Target, a prolyl 4-hydroxylase alpha subunit Fe(2+) 2OG dioxygenase domain-containing protein: MGPHLRGVVHAMQSPPFLAFLEALTGISPLIVDPTLFGAGLHQILRNGSLQIHADFNSHRQLRLERRVNVFLFLNHDWDDAWGGELELWNRPMTQCEARIAPVRNRLVVFSSTDYSYHGHADPLACPPHRSRRSIAMYYYTRDRPQWEM

Starting Fv (VH and VL, each numbered sequentially): VH: EVQLQESGPSLVKPSQTLSLTCSVTGDSVTSNRWSWIRKFPGNKLEYMGYIMPNGIAVYHPSLKSRISITRDTSKNQYYLQLNSVTTEDTATYYCARYPLEYWGQGTSVTVSS VL: DIVLTQSPATLSVTPGDSVSLSCRASQSVDSYLHWYQQKSHESPRLLIKYAKKLESGIPSRFSGSGSGTDFTLSINSVETEDFGMYFCQQSQTDPFTFGGGTKLEIK

All structures and outcomes here come from model predictions, and none was measured experimentally.

## Design 1: VH 58 and VL 50

With VH V58T and VL Y50N, the design ranked worse than the starting sequence. VH Val58 had packed against the target's Trp89, and VL Tyr50 against its Asp80 and Ala81. The mutant could not be placed reliably, so lost nonpolar packing is only a possible explanation. Neither mutation was kept.

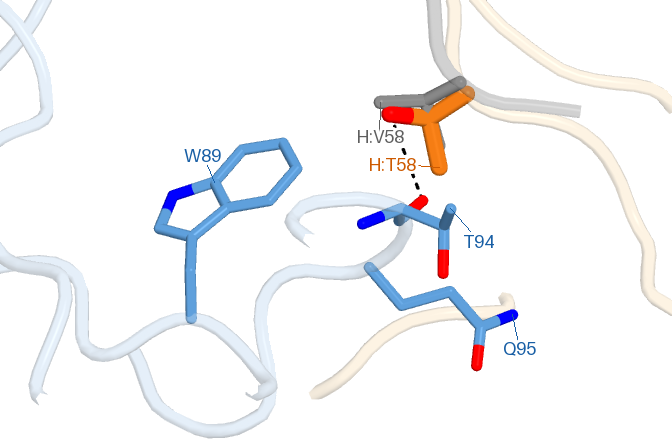
VH V58T near target Trp89, Thr94 and Gln95, with the old side chain gray, the new one orange and target residues blue. These views use one predicted model apiece and draw its polar contacts as dashes; only those that persist from model to model count as bonds in the text.

## Design 2: VH 31 and VL 32

VH S31Y with VL Y32M was predicted to bind far worse, and was dropped. VH Ser31 had only grazed target Pro123, whereas VL Tyr32 had rested on target Glu85 and Arg99. Flexible methionine may be a poor substitute for that flat ring, although no dependable complex was obtained.

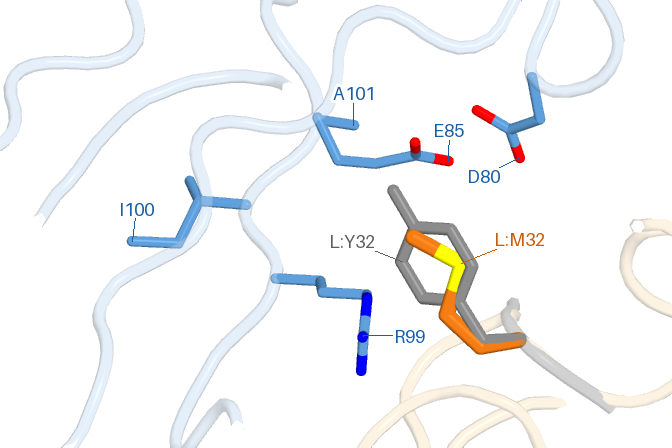
VL Y32M with target Asp80, Glu85, Arg99 and Ala101.

## Design 3: VH 33 and VL 31

VH R33F and VL S31M were predicted to impair binding severely. VH Arg33 had formed salt bridges with target Glu87 and Asp122, and VL Ser31 a hydrogen bond with target Asp80. Nonpolar replacements can make neither interaction, which may explain the uncertain binding mode. The parent sequence stayed.

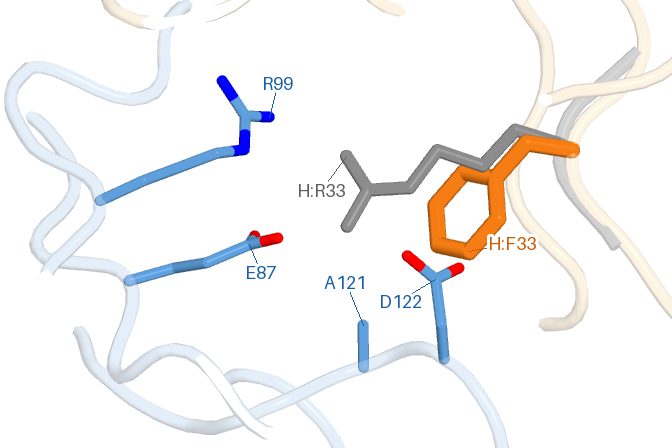
VH R33F, overlaid on the parent's pose, with target Glu87, Arg99 and Asp122.

## Design 4: VH 54 and VL 94

Combining VH N54G and VL D94G improved the modelled interface, giving a new parent sequence. VH 54 was marginal before and after. VL Gly94 gave up the aspartate's packing and its salt bridge to target Arg99, but kept the backbone hydrogen bond with target Cys96.

Target Arg99 also lost contacts with VH Tyr50, VL Gln92 and VL Phe96, while gaining a hydrogen bond from VH Tyr98. VL Thr93 gained one to the backbone of target Glu97. Glycine may have let CDR-L3 settle better against this strand.

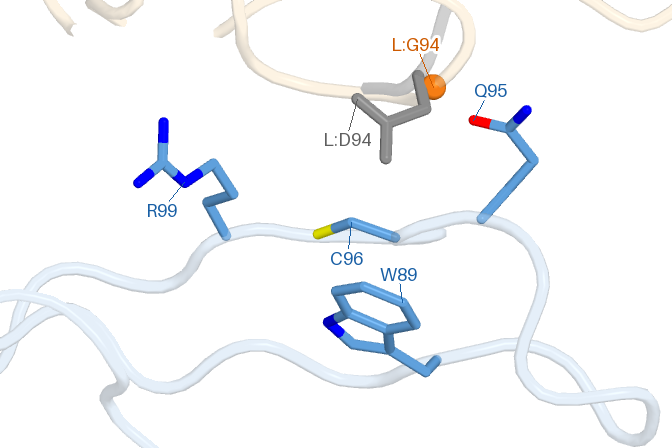
VL D94G with target Gln95, Cys96 and Arg99.

## Design 5: VH 53 and 99

The predicted effect of VH P53T and VH P99R was positive, and both were carried forward. VH Thr53 remained peripheral. VH Pro99 had made no consistent contact, but the arginine reached target Glu85 and Asp122 through salt bridges. These plausibly outweighed repulsion from the target's own Arg99 nearby, though the mutations were not tested separately.

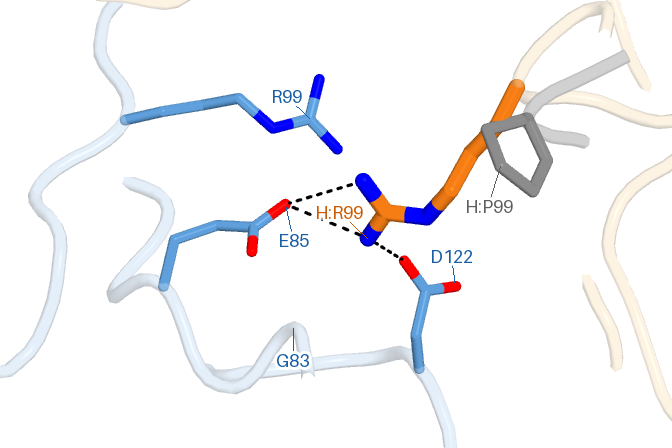
VH P99R with target Glu85, Arg99 and Asp122.

## Design 6: VH 33, VL 32 and 50

The modelled interface deteriorated with VH R33H, VL Y32F and VL Y50Q, so the parent sequence stood. Shorter and mostly neutral, VH His33 packed on target Ala121 and lost the bridges to Glu87 and Asp122. VL Gln50 still met target Asp80 but no longer Ala81. VL Phe32 preserved the tyrosine's packing, making the other mutations likelier causes.

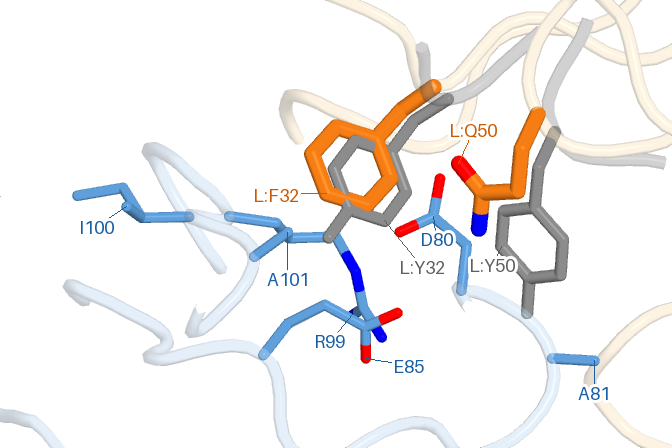
VL Y32F and Y50Q with target Asp80, Ala81, Glu85 and Arg99.

## Design 7: VH 98 and 100, VL 32

VH Y98F, VH L100E and VL Y32F ranked better together and entered the parent sequence. VH Phe98 lost its hydrogen bond to target Arg99, but both rings kept their packing, suggesting that the hydroxyls were dispensable. VH 100 made no lasting contact either way.

Elsewhere, VL Ser91 gained a hydrogen bond to target Arg99, VL Asp30 a salt bridge to target Arg106, and VH Val58 packing against target Gln95. No single mutation could be credited.

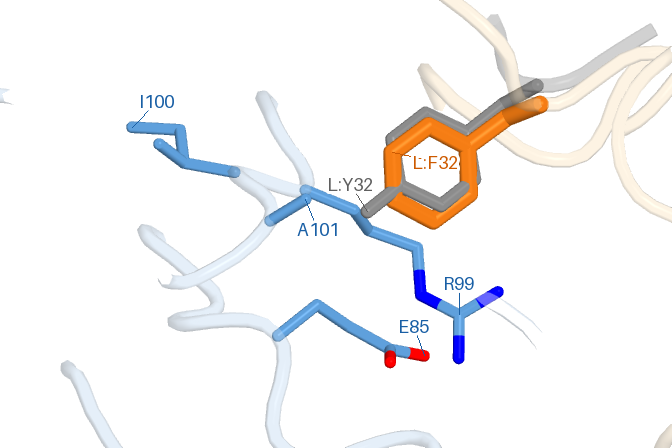
VL Y32F with target Glu85, Arg99 and Ala101.

## Design 8: VH 33 and VL 53

Predicted binding was much worse with VH R33K and VL K53Y, and both were discarded. The model found no trustworthy arrangement. Lysine retained the charge at VH 33 but may not span target Glu87 and Asp122 as arginine's broad guanidinium group did. Tyrosine at VL 53 also removed the charge that had paired with target Asp79.

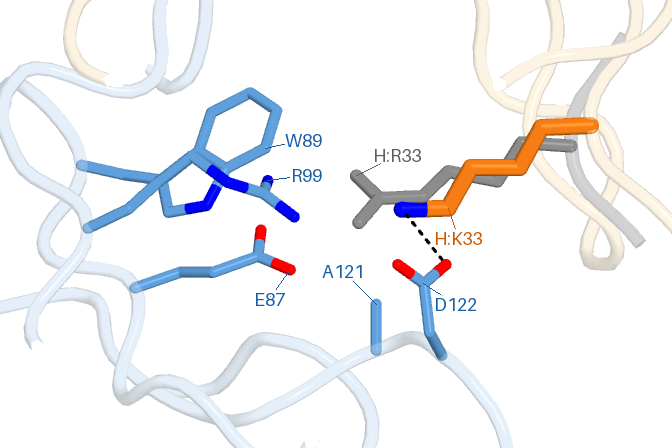
VH R33K with target Glu87, Arg99 and Asp122.

## Design 9: VH 99 and VL 92

The design carrying VH R99N and VL Q92P ranked far worse and was set aside. Its placement was unreliable. Asparagine cannot reproduce VH Arg99's salt bridges to target Glu85 and Asp122. Proline, lacking an amide hydrogen and restricting the loop, could have disrupted VL Gln92's hydrogen bonds to the backbone of target Arg99.

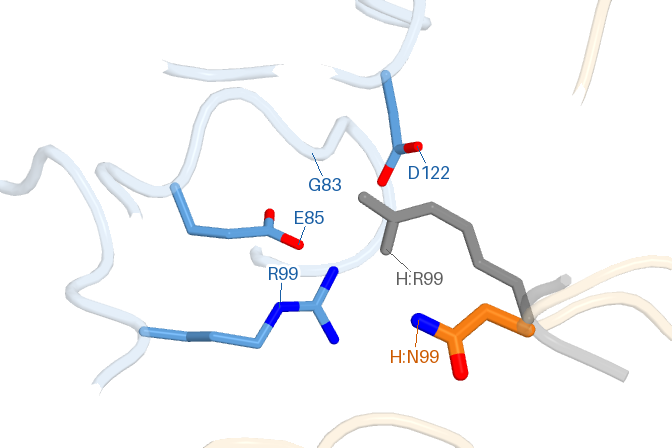
VH R99N, overlaid on the parent's pose, with target Glu85, Arg99 and Asp122.

## Design 10: VH 101 and VL 30

VH E101F and VL D30S were predicted to improve binding, and this design became the parent sequence. Neither new residue touched the target consistently, and VL 30 lost its bridge to target Arg106. VH Arg99 gained a hydrogen bond to the backbone of target Asp80, while VL Gln92 traded a backbone hydrogen bond for packing on target Arg99. These contacts do not clearly explain the gain, but shedding negative charge may have suited this acidic surface.

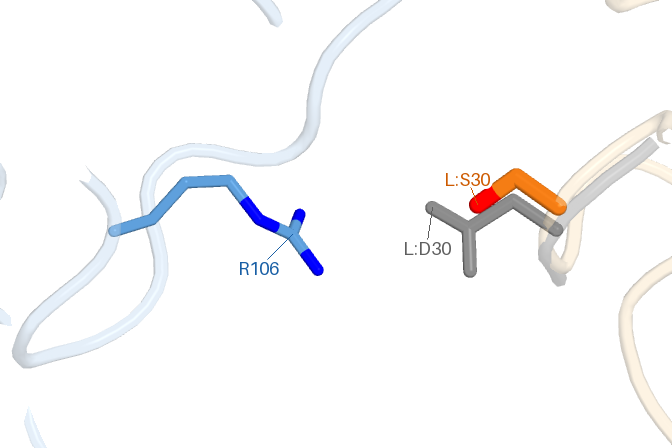
VL D30S with target Arg106.

## Design 11: VH 99, VL 91 and 94

VH R99E, VL S91F and VL G94F had a strongly negative predicted effect and were not retained. The charge reversal would put a carboxylate beside target Glu85 and Asp122. Bulky rings might also crowd the backbone hydrogen bonds from VL 91 to target Arg99 and from VL 94 to target Cys96. Without a credible complex, both ideas remained inferences.

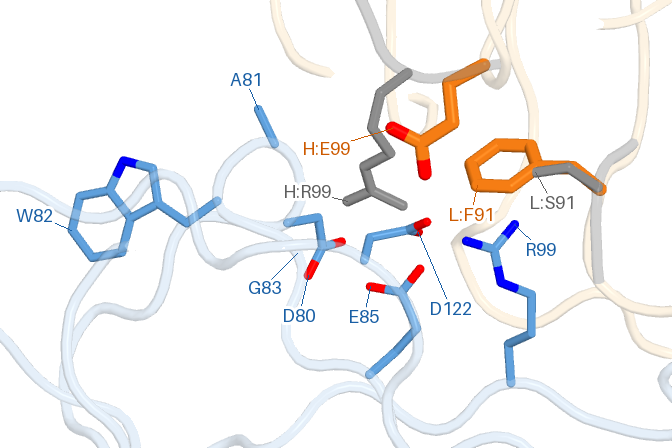
VH R99E and VL S91F, overlaid on the parent's pose, with target Asp80, Glu85, Arg99 and Asp122.

## Design 12: VH 100, VL 49 and 53

With VH E100V, VL K49W and VL K53H, the modelled interface deteriorated sharply, leaving the parent sequence in place. VH 100 contributed little in either form. Framework residue VL Trp49 packed on target Ala81, but VL His53 lost the salt bridge to target Asp79, and VH Arg99 its bond to the Asp80 backbone. Removing lysines beside this acidic stretch probably cost more than the packing returned.

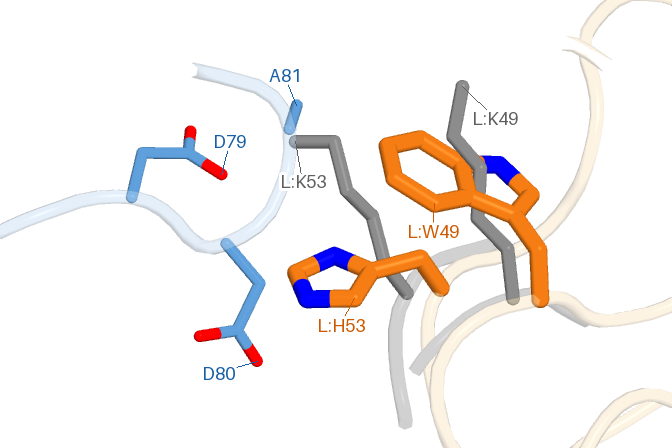
VL K53H and K49W with target Asp79, Asp80 and Ala81.

## Design 13: VH 98, VL 32 and 94

VH F98Y, VL F32Y and VL G94Q were predicted to bind far worse as a set, and were rejected. The restored hydroxyls hydrogen-bonded to the target, VH Tyr98 to Arg99 and VL Tyr32 to Glu85, but both rings stopped packing on Arg99. VL Gln94 contacted target Cys96 without glycine's backbone-to-backbone bond. Close packing and backbone pairing apparently mattered more than added polar contacts.

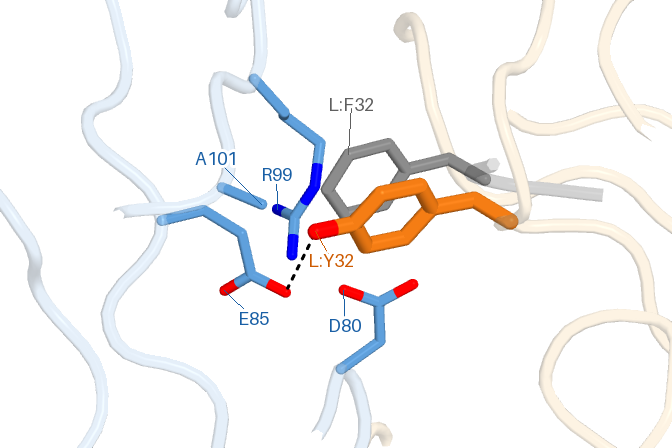
VL F32Y with target Asp80, Glu85 and Arg99.

## Design 14: VL 50 and 53

VL Y50K with VL K53L ranked far below the parent sequence. VL Lys50 bonded to the target's Asp80 backbone and bridged to its Glu85, exactly the contacts that VH Arg99 lost, suggesting competition between the two. VL Leu53 packed on target Asp80 and Ala81 but could not bridge to Asp79. Neither mutation was adopted.

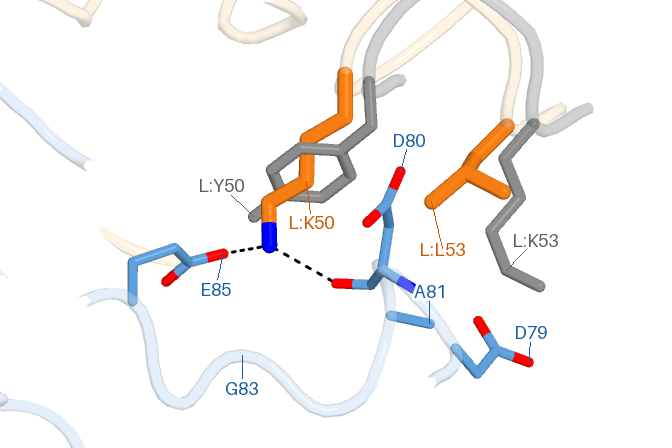
VL Y50K and K53L with target Asp79, Asp80, Ala81 and Glu85.

## Overall best

Design 10 ranked best, and far better than the start, with a confidently predicted interface. It carried VH P53T, N54G, Y98F, P99R, L100E and E101F, plus VL D30S, Y32F and D94G.

Final sequence: VH: EVQLQESGPSLVKPSQTLSLTCSVTGDSVTSNRWSWIRKFPGNKLEYMGYIMTGGIAVYHPSLKSRISITRDTSKNQYYLQLNSVTTEDTATYYCARFREFYWGQGTSVTVSS VL: DIVLTQSPATLSVTPGDSVSLSCRASQSVSSFLHWYQQKSHESPRLLIKYAKKLESGIPSRFSGSGSGTDFTLSINSVETEDFGMYFCQQSQTGPFTFGGGTKLEIK

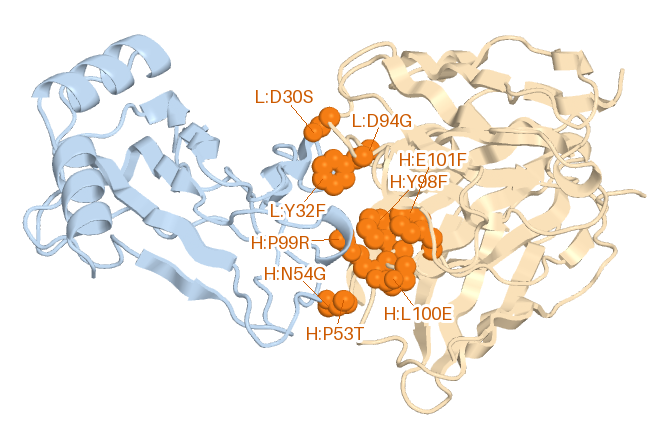
The whole final complex, with the target pale blue, the binder pale orange and side chains that differ from the start as orange spheres.

## What the predictions favor

The predictions favored positive charges matched to the target's acids: VH Arg33 for Glu87 and Asp122, VH Arg99 for Glu85 and Asp122, and VL Lys53 for Asp79. They also favored phenylalanines at VH 98 and VL 32 against target Arg99, nonpolar VH Met52 and Val58 on target Trp89, and VL Tyr50 and Ser31 beside target Asp80. VL 91–94 hydrogen-bonded along target Cys96–Arg99, with glycine preferred at VL 94.

Since mutations always came in groups, individual effects remain inferred. The predictions argued against replacing those basic residues, even arginine with lysine, adding bulk or proline to CDR-L3, and introducing a charge that competes for an acid already paired.